Changing a minibinder against a MarR family regulator

The binder covers a surface of a MarR family transcriptional regulator where helices meet loops and strands, mixing small nonpolar side chains with polar and charged ones.

Target sequence: MAGTQTTQAATPARPPHKAPPSLLYMVKQVELVVRSRLDELVKPSGITALQYTALTVLERHDGLSAAQLARDSFVTAQSIADLVRSLENRGLIRRERNPRNRRELLILLTDEARTLLEQCAQPVRELEERMVRELTAHQTEQFRTALSKAWQALS

Starting binder, 93 residues: SSEEFEKALTELEQIYIKAERVYEEFEKSYSNSSDSDILSNLKELDNLMSSFIEVLIEIEDSDDEEEKEELLEELREYAEKMKETYEKLEASR

Backbone model:
């Protein structure tokens, strides 16, 4: 049954209706505002949101190569090269030869970086809480699941 | 020139981007495989990608134009090896 149009009798055939924005647009919109707020939050610590993200990835792993860090931080090879240089110059990371693979340099957090991350932890938690404040715990978990599935479908 | 250097760098980074896509595709599909050739090529590709980034870091640290040109040539060599390796993976599909 193609093209069946159910309209109200005696009313305009198609009242004006604006379609909602696409999900692709909405994901971009949320990502941009999250990035902007995170940059503001971490700026007093002297780092960017991208540097903060890389440091949090390193906190969850005990040593990553530069290629592994780039993949887990969702950045290009050029971006991670610049980040590693900048973070090393600030004393927030160090590089060590992997004793199990002498061809590999591992990137690790310094104690200074751990202190910086602890100082950021509460403001970042508050930002996330603010982002989902209109959601119940169940809705927040549904949101997490939907984002994960969308990422997997497009990867 | 500086413009030619940056263009070459951008072109080599496109090879890295392709290598990363192939790496992620095969790692996702074959990480639990018993095919030793695929696993060996994945390991080699990962090592080459890390080496490529290490040369990029050296380029960022250099203020000597002759050294930068030597590093660019080293980058080309890693890119060639990455391309050979990911083409082997693609052929095994």
């Amino acid at each position: 049954m193609a093209g069946t149009q159910t309209t109200q009798a005696a009313t305009p055939a198609r009242p004006p209706h604006k379609a909602p924005p696409s999900l692709l647009y909405m994901v971009k919109q949320v990502e941009l505002v999250v990035r902007s707020r995170l940059d503001e939050l971490v700026k007093p610590s002297g780092i960017t949101a991208l540097q903060y993200t890389a440091l949090t990835v390193l906190e969850r792993h005990d040593g990553l190569s530069a290629a592994q860090l780039a993949r887990d931080s969702f950045v290009t090879a050029q971006s991670i090269a610049d980040l590693v240089r900048s973070l090393e110059n600030r004393g927030l990371i160090r590089r060590e030869r992997n004793p199990r693979n002498r061809r590999e340099l591992l990137i690790l957090l310094t104690d200074e970086a751990r202190t910086l991350l602890e100082q950021c932890a509460q403001p970042v938690r508050e930002l996330e809480e603010r982002m989902v404040r209109e959601l119940t715990a169940h809705q927040t978990e549904q949101f997490r699941t939907a984002l994960s599935k969308a990422w997997q479908a497009l990867s | 020139s500086s413009e030619e250097f940056e263009k070459a760098l951008t072109e080599l980074e496109q090879i890295y981007i392709k290598a990363e896509r192939v790496y992620e595709e095969f790692e996702k599909s074959y990480s639990n495989s018993s095919d030793s050739d695929i696993l060996s090529n994945l390991k080699e590709l990962d090592n080459l990608m890390s080496s490529f980034i290490e040369v990029l870091i050296e380029i960022e640290d250099s203020d000597d134009e002759e050294e930068k040109e030597e590093l660019l040539e080293e980058l080309r060599e890693y890119a060639e090896k990455m391309k050979e390796t990911y083409e082997k993976l693609e052929a095994s599909r």

All structures and effects on binding described here come from prediction, not laboratory measurement. Each trial alters the parent sequence, meaning the best design so far. Target residues are labelled as such; all others belong to the binder.

Trial 1. Problem: How does Glu13Gln + Ile57Val + Glu60Gln compare with the starting design? Solution: It scores far below, with no reliable pose. In the parent, helix 2 places Ile57 against target Ala81, Val84 and Arg95, while Glu60 hydrogen-bonds to target Gln78. The shorter valine may underfill that patch, though no change is tested alone.

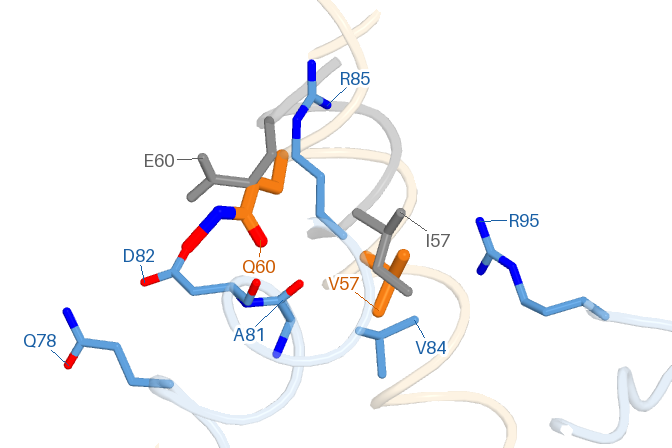
Glu60Gln and Ile57Val near target Gln78, Ala81, Asp82 and Val84, with old side chains gray, new ones orange and target residues blue. Each close-up shows one of several predicted models, with close polar atoms joined by dashes; some don't hold up in repeat predictions, and the text doesn't count them.

Trial 2. Problem: What follows from Glu24Gln + Glu44Tyr + Ile53Asp? Solution: Predicted binding is greatly reduced, and the placement is uncertain. Ile53 normally nestles among target Ala66, Ala67, Ala77, Ile80 and Ala81, where burying a charge is probably costly. Tyrosine also cannot keep Glu44's salt bridge to target Arg103.

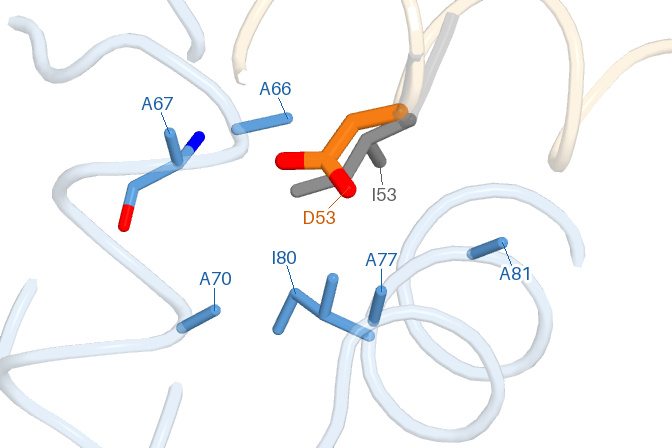
Ile53Asp, overlaid on the parent's pose, with target Ala66, Ala67, Ala77, Ile80 and Ala81.

Trial 3. Problem: How does Glu24Lys + Ser50Val + Asp61Glu fare? Solution: It underperforms badly in silico, yielding no trustworthy complex. Valine lacks the hydroxyl with which Ser50 can hydrogen-bond to target Ser65, and Lys24 puts a positive charge near target Arg71. Either could contribute.

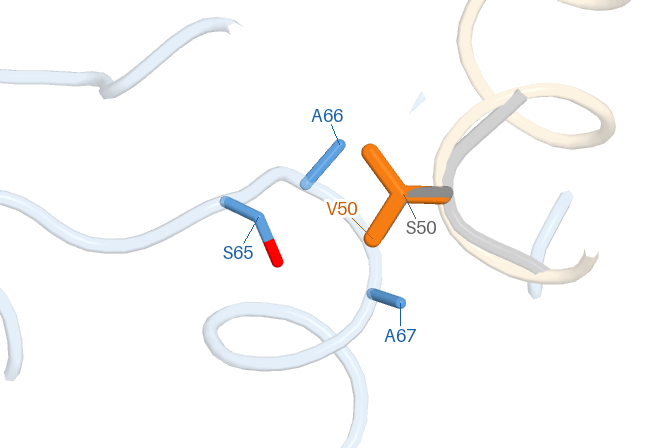
Ser50Val, overlaid on the parent's pose, with target Ser65, Ala66 and Ala67.

Trial 4. Problem: What does Glu13Asp + Asp46Asn + Ile57Phe do? Solution: The variant scores far below the parent and has no dependable pose. Asn46 gives up the charge that pairs with target Arg71, and a phenyl ring may crowd target Ala81 and Val84. Their separate effects are unknown.

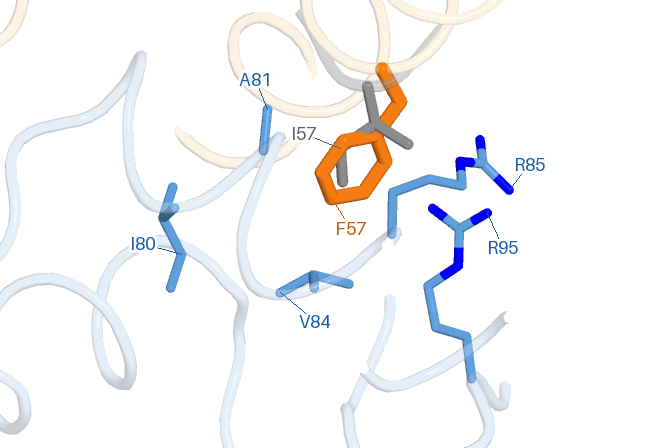
Ile57Phe with target Ala81, Val84 and Arg95.

Trial 5. Problem: Where does Tyr23Trp + Asp46Gln + Glu54Gln rank? Solution: Far below the parent, without a credible docking. The amides remove the charges behind salt bridges from Asp46 to target Arg71 and from Glu54 to target Arg95. Tryptophan also enlarges the helix 1 ring resting on target Arg71.

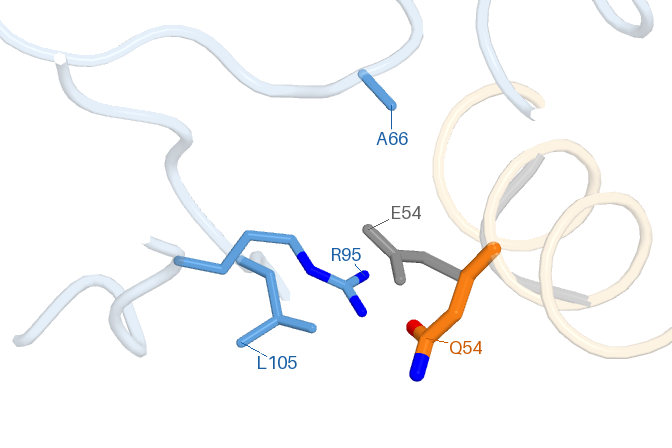
Glu54Gln, overlaid on the parent's pose, with target Arg95 and Leu105.

Trial 6. Problem: What happens with Glu44Ile + Asp46Ala, both in helix 2? Solution: Predicted binding drops sharply, leaving the pose unresolved. The original acids pair with target Arg103 and Arg71, respectively. Nonpolar replacements cannot, which plausibly explains the loss.

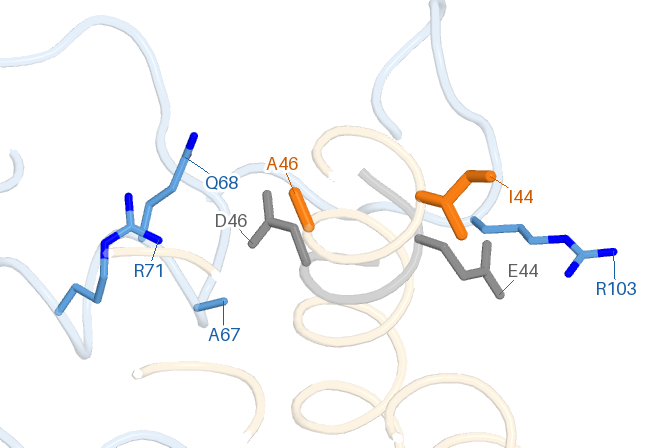
Asp46Ala and Glu44Ile with target Arg71 and Arg103.

Trial 7. Problem: How does Glu20Asp + Glu60Lys perform? Solution: Predicted binding is improved, and this becomes the parent sequence. Glu60 sat near the like charge of target Asp82; Lys60 forms a salt bridge with it, probably turning repulsion into attraction. Asp20 forms another with target Arg71, which Glu20 only leaned on. Glu13 also gains hydrogen bonding to target Gln78. Both changes may help.

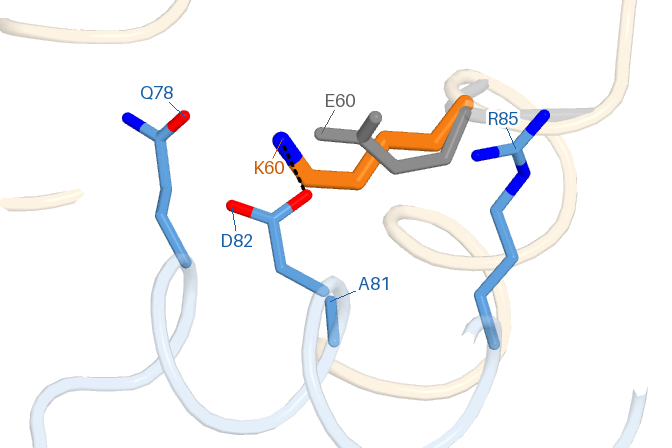
Glu60Lys with target Gln78, Ala81, Asp82 and Arg85.

Trial 8. Problem: What is the effect of Glu13Thr + Leu56Ile? Solution: It scores below the parent. Thr13 still touches target Gln78 but loses glutamate's hydrogen bonds, perhaps for lack of reach. Ile56 shifts from target Ala77 and Gln78 to Ala81, and Ile53 loses contact with both of those alanines.

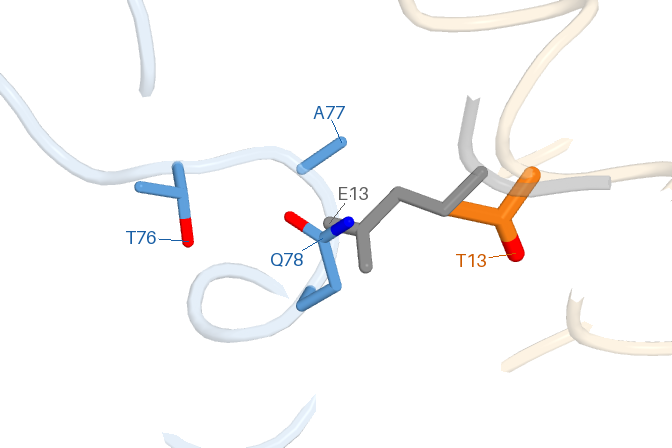
Glu13Thr with target Thr76, Ala77 and Gln78.

Trial 9. Problem: How does Glu27Ala + Asp46Asn + Ser50Asn compare? Solution: It outperforms the parent in silico and is carried forward. Asn50 keeps serine's hydrogen bonds to target Ser65 and the Ala67 backbone, and its amide is suited to the added bond with the target Ala66 backbone. Asn47 now engages target Asn101 and Arg103. Asn46 loses the salt bridge to target Arg71, evidently dispensable here, while position 27 makes no lasting contact.

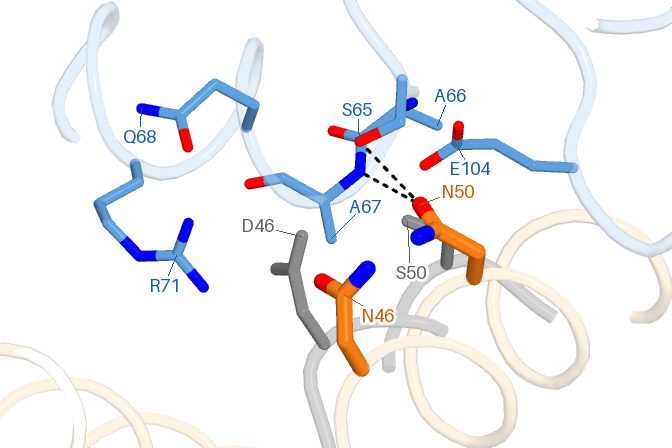
Ser50Asn and Asp46Asn with target Ser65, Ala66, Ala67, Arg71 and Glu104.

Trial 10. Problem: What comes of Glu13Phe + Glu44Leu + Glu54Pro? Solution: Predicted binding is much reduced, with no convincing pose. Phenylalanine cannot reproduce Glu13's hydrogen bonds to the backbone of target Ala77 and Gln78. The acids facing target Arg103 and Arg95 disappear too, and proline may distort helix 2.

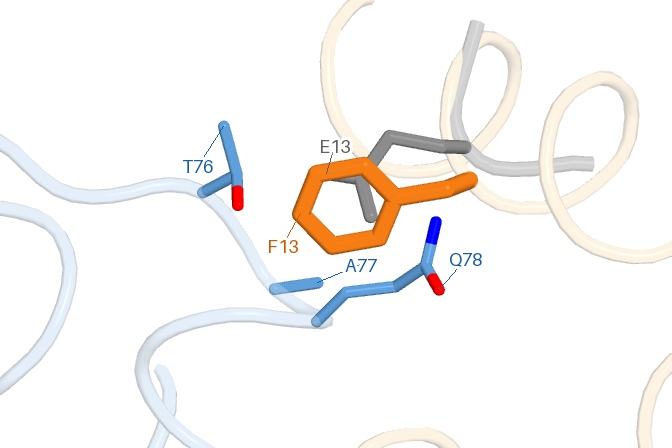
Glu13Phe, overlaid on the parent's pose, with target Thr76, Ala77 and Gln78.

Trial 11. Problem: How does Glu6Leu + Leu9Phe + Ile57Val fare? Solution: It scores far below the parent and cannot be placed reliably. Glu6 has no stable contact and Leu9 only grazes target Gln78. As in trial 1, suspicion falls on reduced packing against target Ala81 and Val84, although the helix 1 changes could also matter.

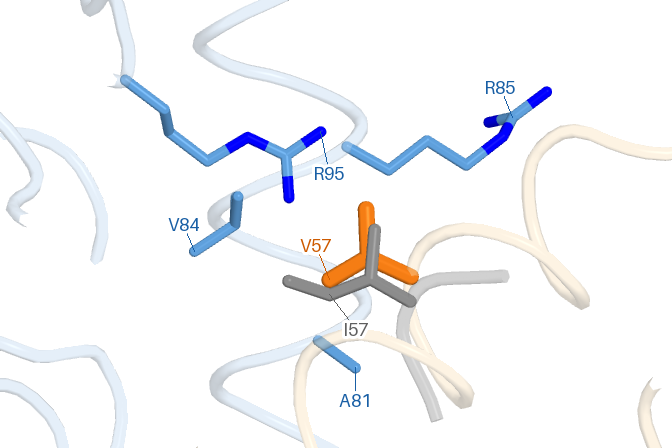
Ile57Val with target Ala81, Val84 and Arg95.

Trial 12. Problem: What does Glu13Asp + Asn50Gln + Ile57Met do? Solution: The variant underperforms heavily in silico, and its pose is uncertain. Shortening residue 13 and lengthening residue 50 may misalign their hydrogen bonds to the target backbone. Flexible methionine may also fit target Ala81 and Val84 less snugly.

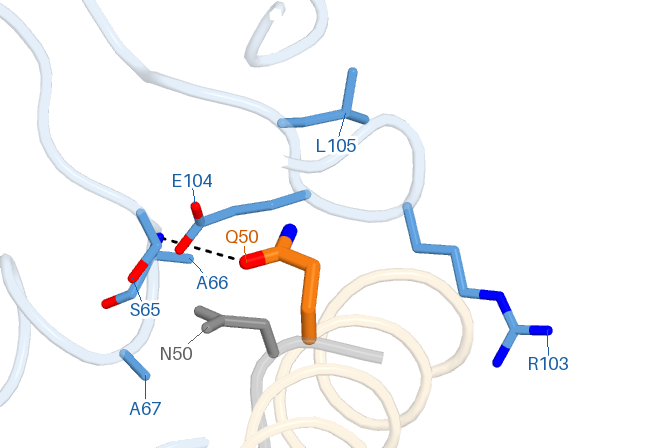
Asn50Gln with target Ser65, Ala66, Ala67 and Glu104.

Trial 13. Problem: Where does Tyr16Phe + Glu54Gln rank? Solution: It scores far below the parent. Phe16 still rests on target Ala77, but Gln54 trades the salt bridge with target Arg95 for a hydrogen bond and leaves target Leu105. That makes position 54 the likelier cause, though the missing tyrosine hydroxyl could count.

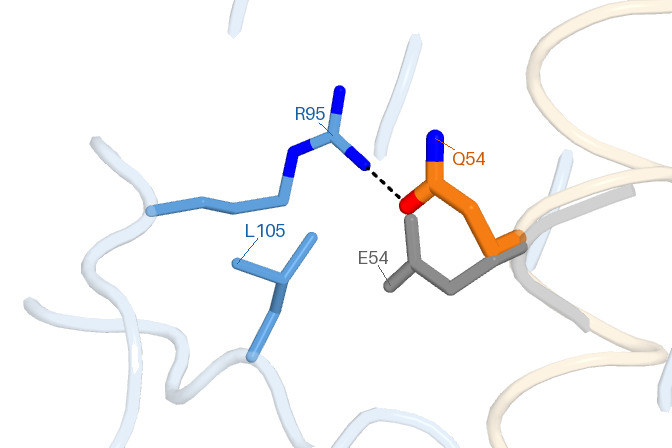
Glu54Gln with target Arg95 and Leu105.

Trial 14. Problem: What follows from Glu24Asp + Glu44Leu + Leu56Pro? Solution: Predicted binding falls steeply, and no firm pose emerges. Proline probably disrupts helix 2 where Leu56 meets target Ala77 and Gln78. Leu44 cannot pair with target Arg103, and Asp24 shortens an acid that now bridges to target Arg71.

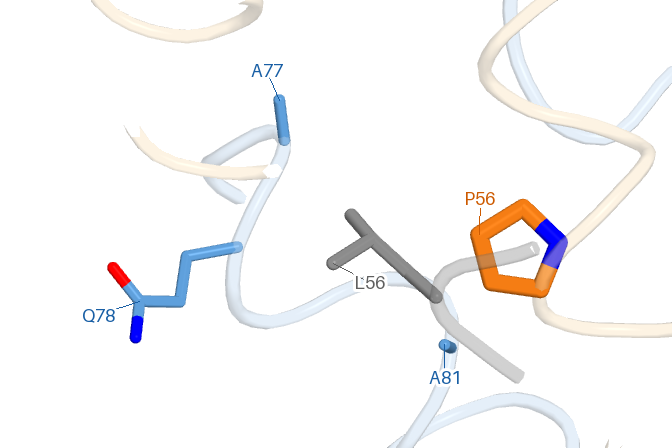
Leu56Pro with target Ala77, Gln78 and Ala81.

Trial 15. Problem: How does Asn47Glu + Lys60Ser perform? Solution: Predicted binding is essentially unchanged, so the parent stays. Glu47 keeps the hydrogen bond to target Asn101 and adds a salt bridge to target Arg103. Ser60 replaces the salt bridge to target Asp82 with a hydrogen bond. A gain and a loss may cancel.

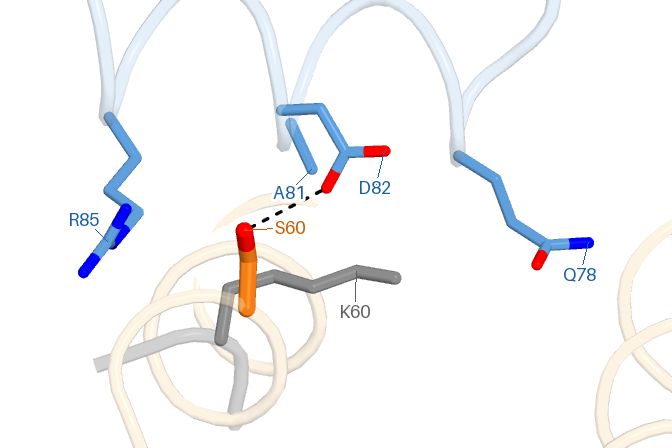
Lys60Ser with target Gln78, Asp82 and Arg85.

Trial 16. Problem: What happens with Ser51Glu + Asp61Ala + Lys83Val? Solution: It scores above the parent and replaces it. Ser51 hardly reached target Arg103, whereas the longer, charged Glu51 forms a salt bridge, a plausible source of the gain. Ala61 still touches target Arg85 but gives up that salt bridge, and Lys60 gains a hydrogen bond to target Gln78. Position 83, in helix 3, has no persistent target contact.

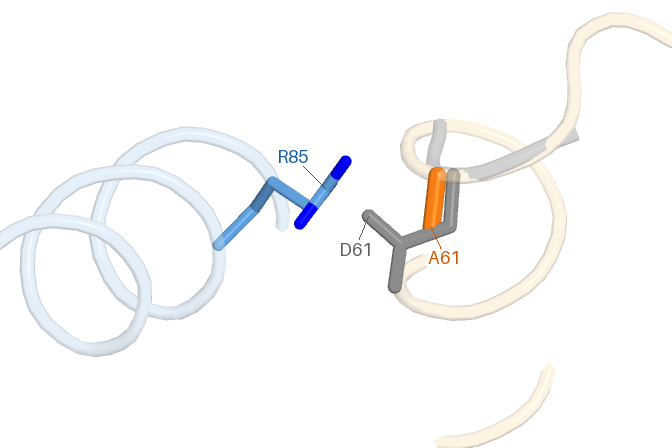
Asp61Ala with target Arg85.

Trial 17. Problem: What is the effect of Leu9Ser + Glu13Ser + Asn50Gln? Solution: Predicted binding is greatly reduced. Both serines hydrogen-bond to target Gln78, but Glu13's bonds to the backbone of target Ala77 and Gln78 vanish. Gln50 turns toward target Glu104 and releases the backbone of target Ala66 and Ala67. The new bonds appear to be poor substitutes.

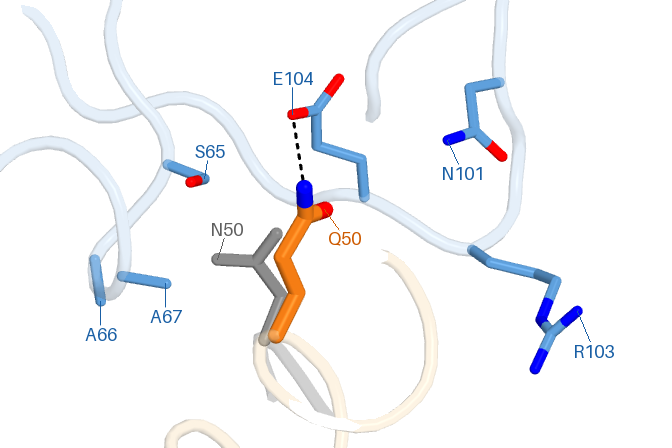
Asn50Gln with target Ser65, Ala66, Ala67 and Glu104.

Trial 18. Problem: How does Asp20Tyr + Ala61Val compare? Solution: It underperforms by a wide margin in silico, with no reliable complex. Tyrosine removes the charge that pairs with target Arg71, and branched valine may suit the helix beside target Arg85 less well than alanine.

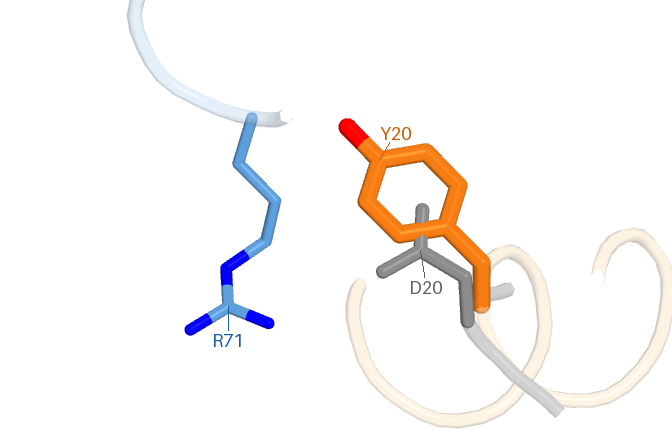
Asp20Tyr with target Arg71.

The best design is that of trial 16, which scores far above the start and has a confidently predicted interface. It carries Glu20Asp + Glu27Ala + Asp46Asn + Ser50Asn + Ser51Glu + Glu60Lys + Asp61Ala + Lys83Val.

Final sequence: SSEEFEKALTELEQIYIKADRVYEEFAKSYSNSSDSDILSNLKELNNLMNEFIEVLIEIKASDDEEEKEELLEELREYAEKMVETYEKLEASR

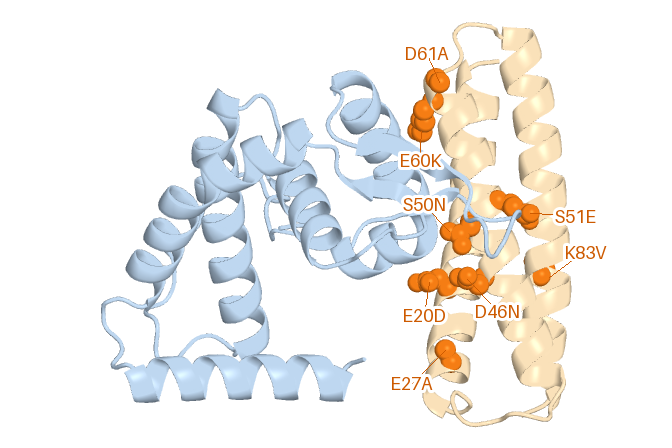
The final complex, with the target pale blue, the binder pale orange and side chains that differ from the start as orange spheres.

Because changes came in groups, what this target wants is inferred. The predictions favor a nonpolar centre, with Ile53, Leu56 and Ile57 covering the target's alanines, Ile80 and Val84, and Tyr16 resting on target Ala77. Around it they favor acids facing arginines: Asp20 and Glu24 for target Arg71, Glu44 and Glu51 for target Arg103, and Glu54 for target Arg95. Glu13 and Asn50 seem the right length to hydrogen-bond to the target backbone. Position 60 suits lysine, or possibly serine, opposite target Asp82, while positions 46 and 61 can do without charge.

The predictions disfavor charge at 53, replacing Ile57, proline in helix 2, losing the acid at 20, 44 or 54, and giving up the backbone hydrogen bonds at 13 and 50.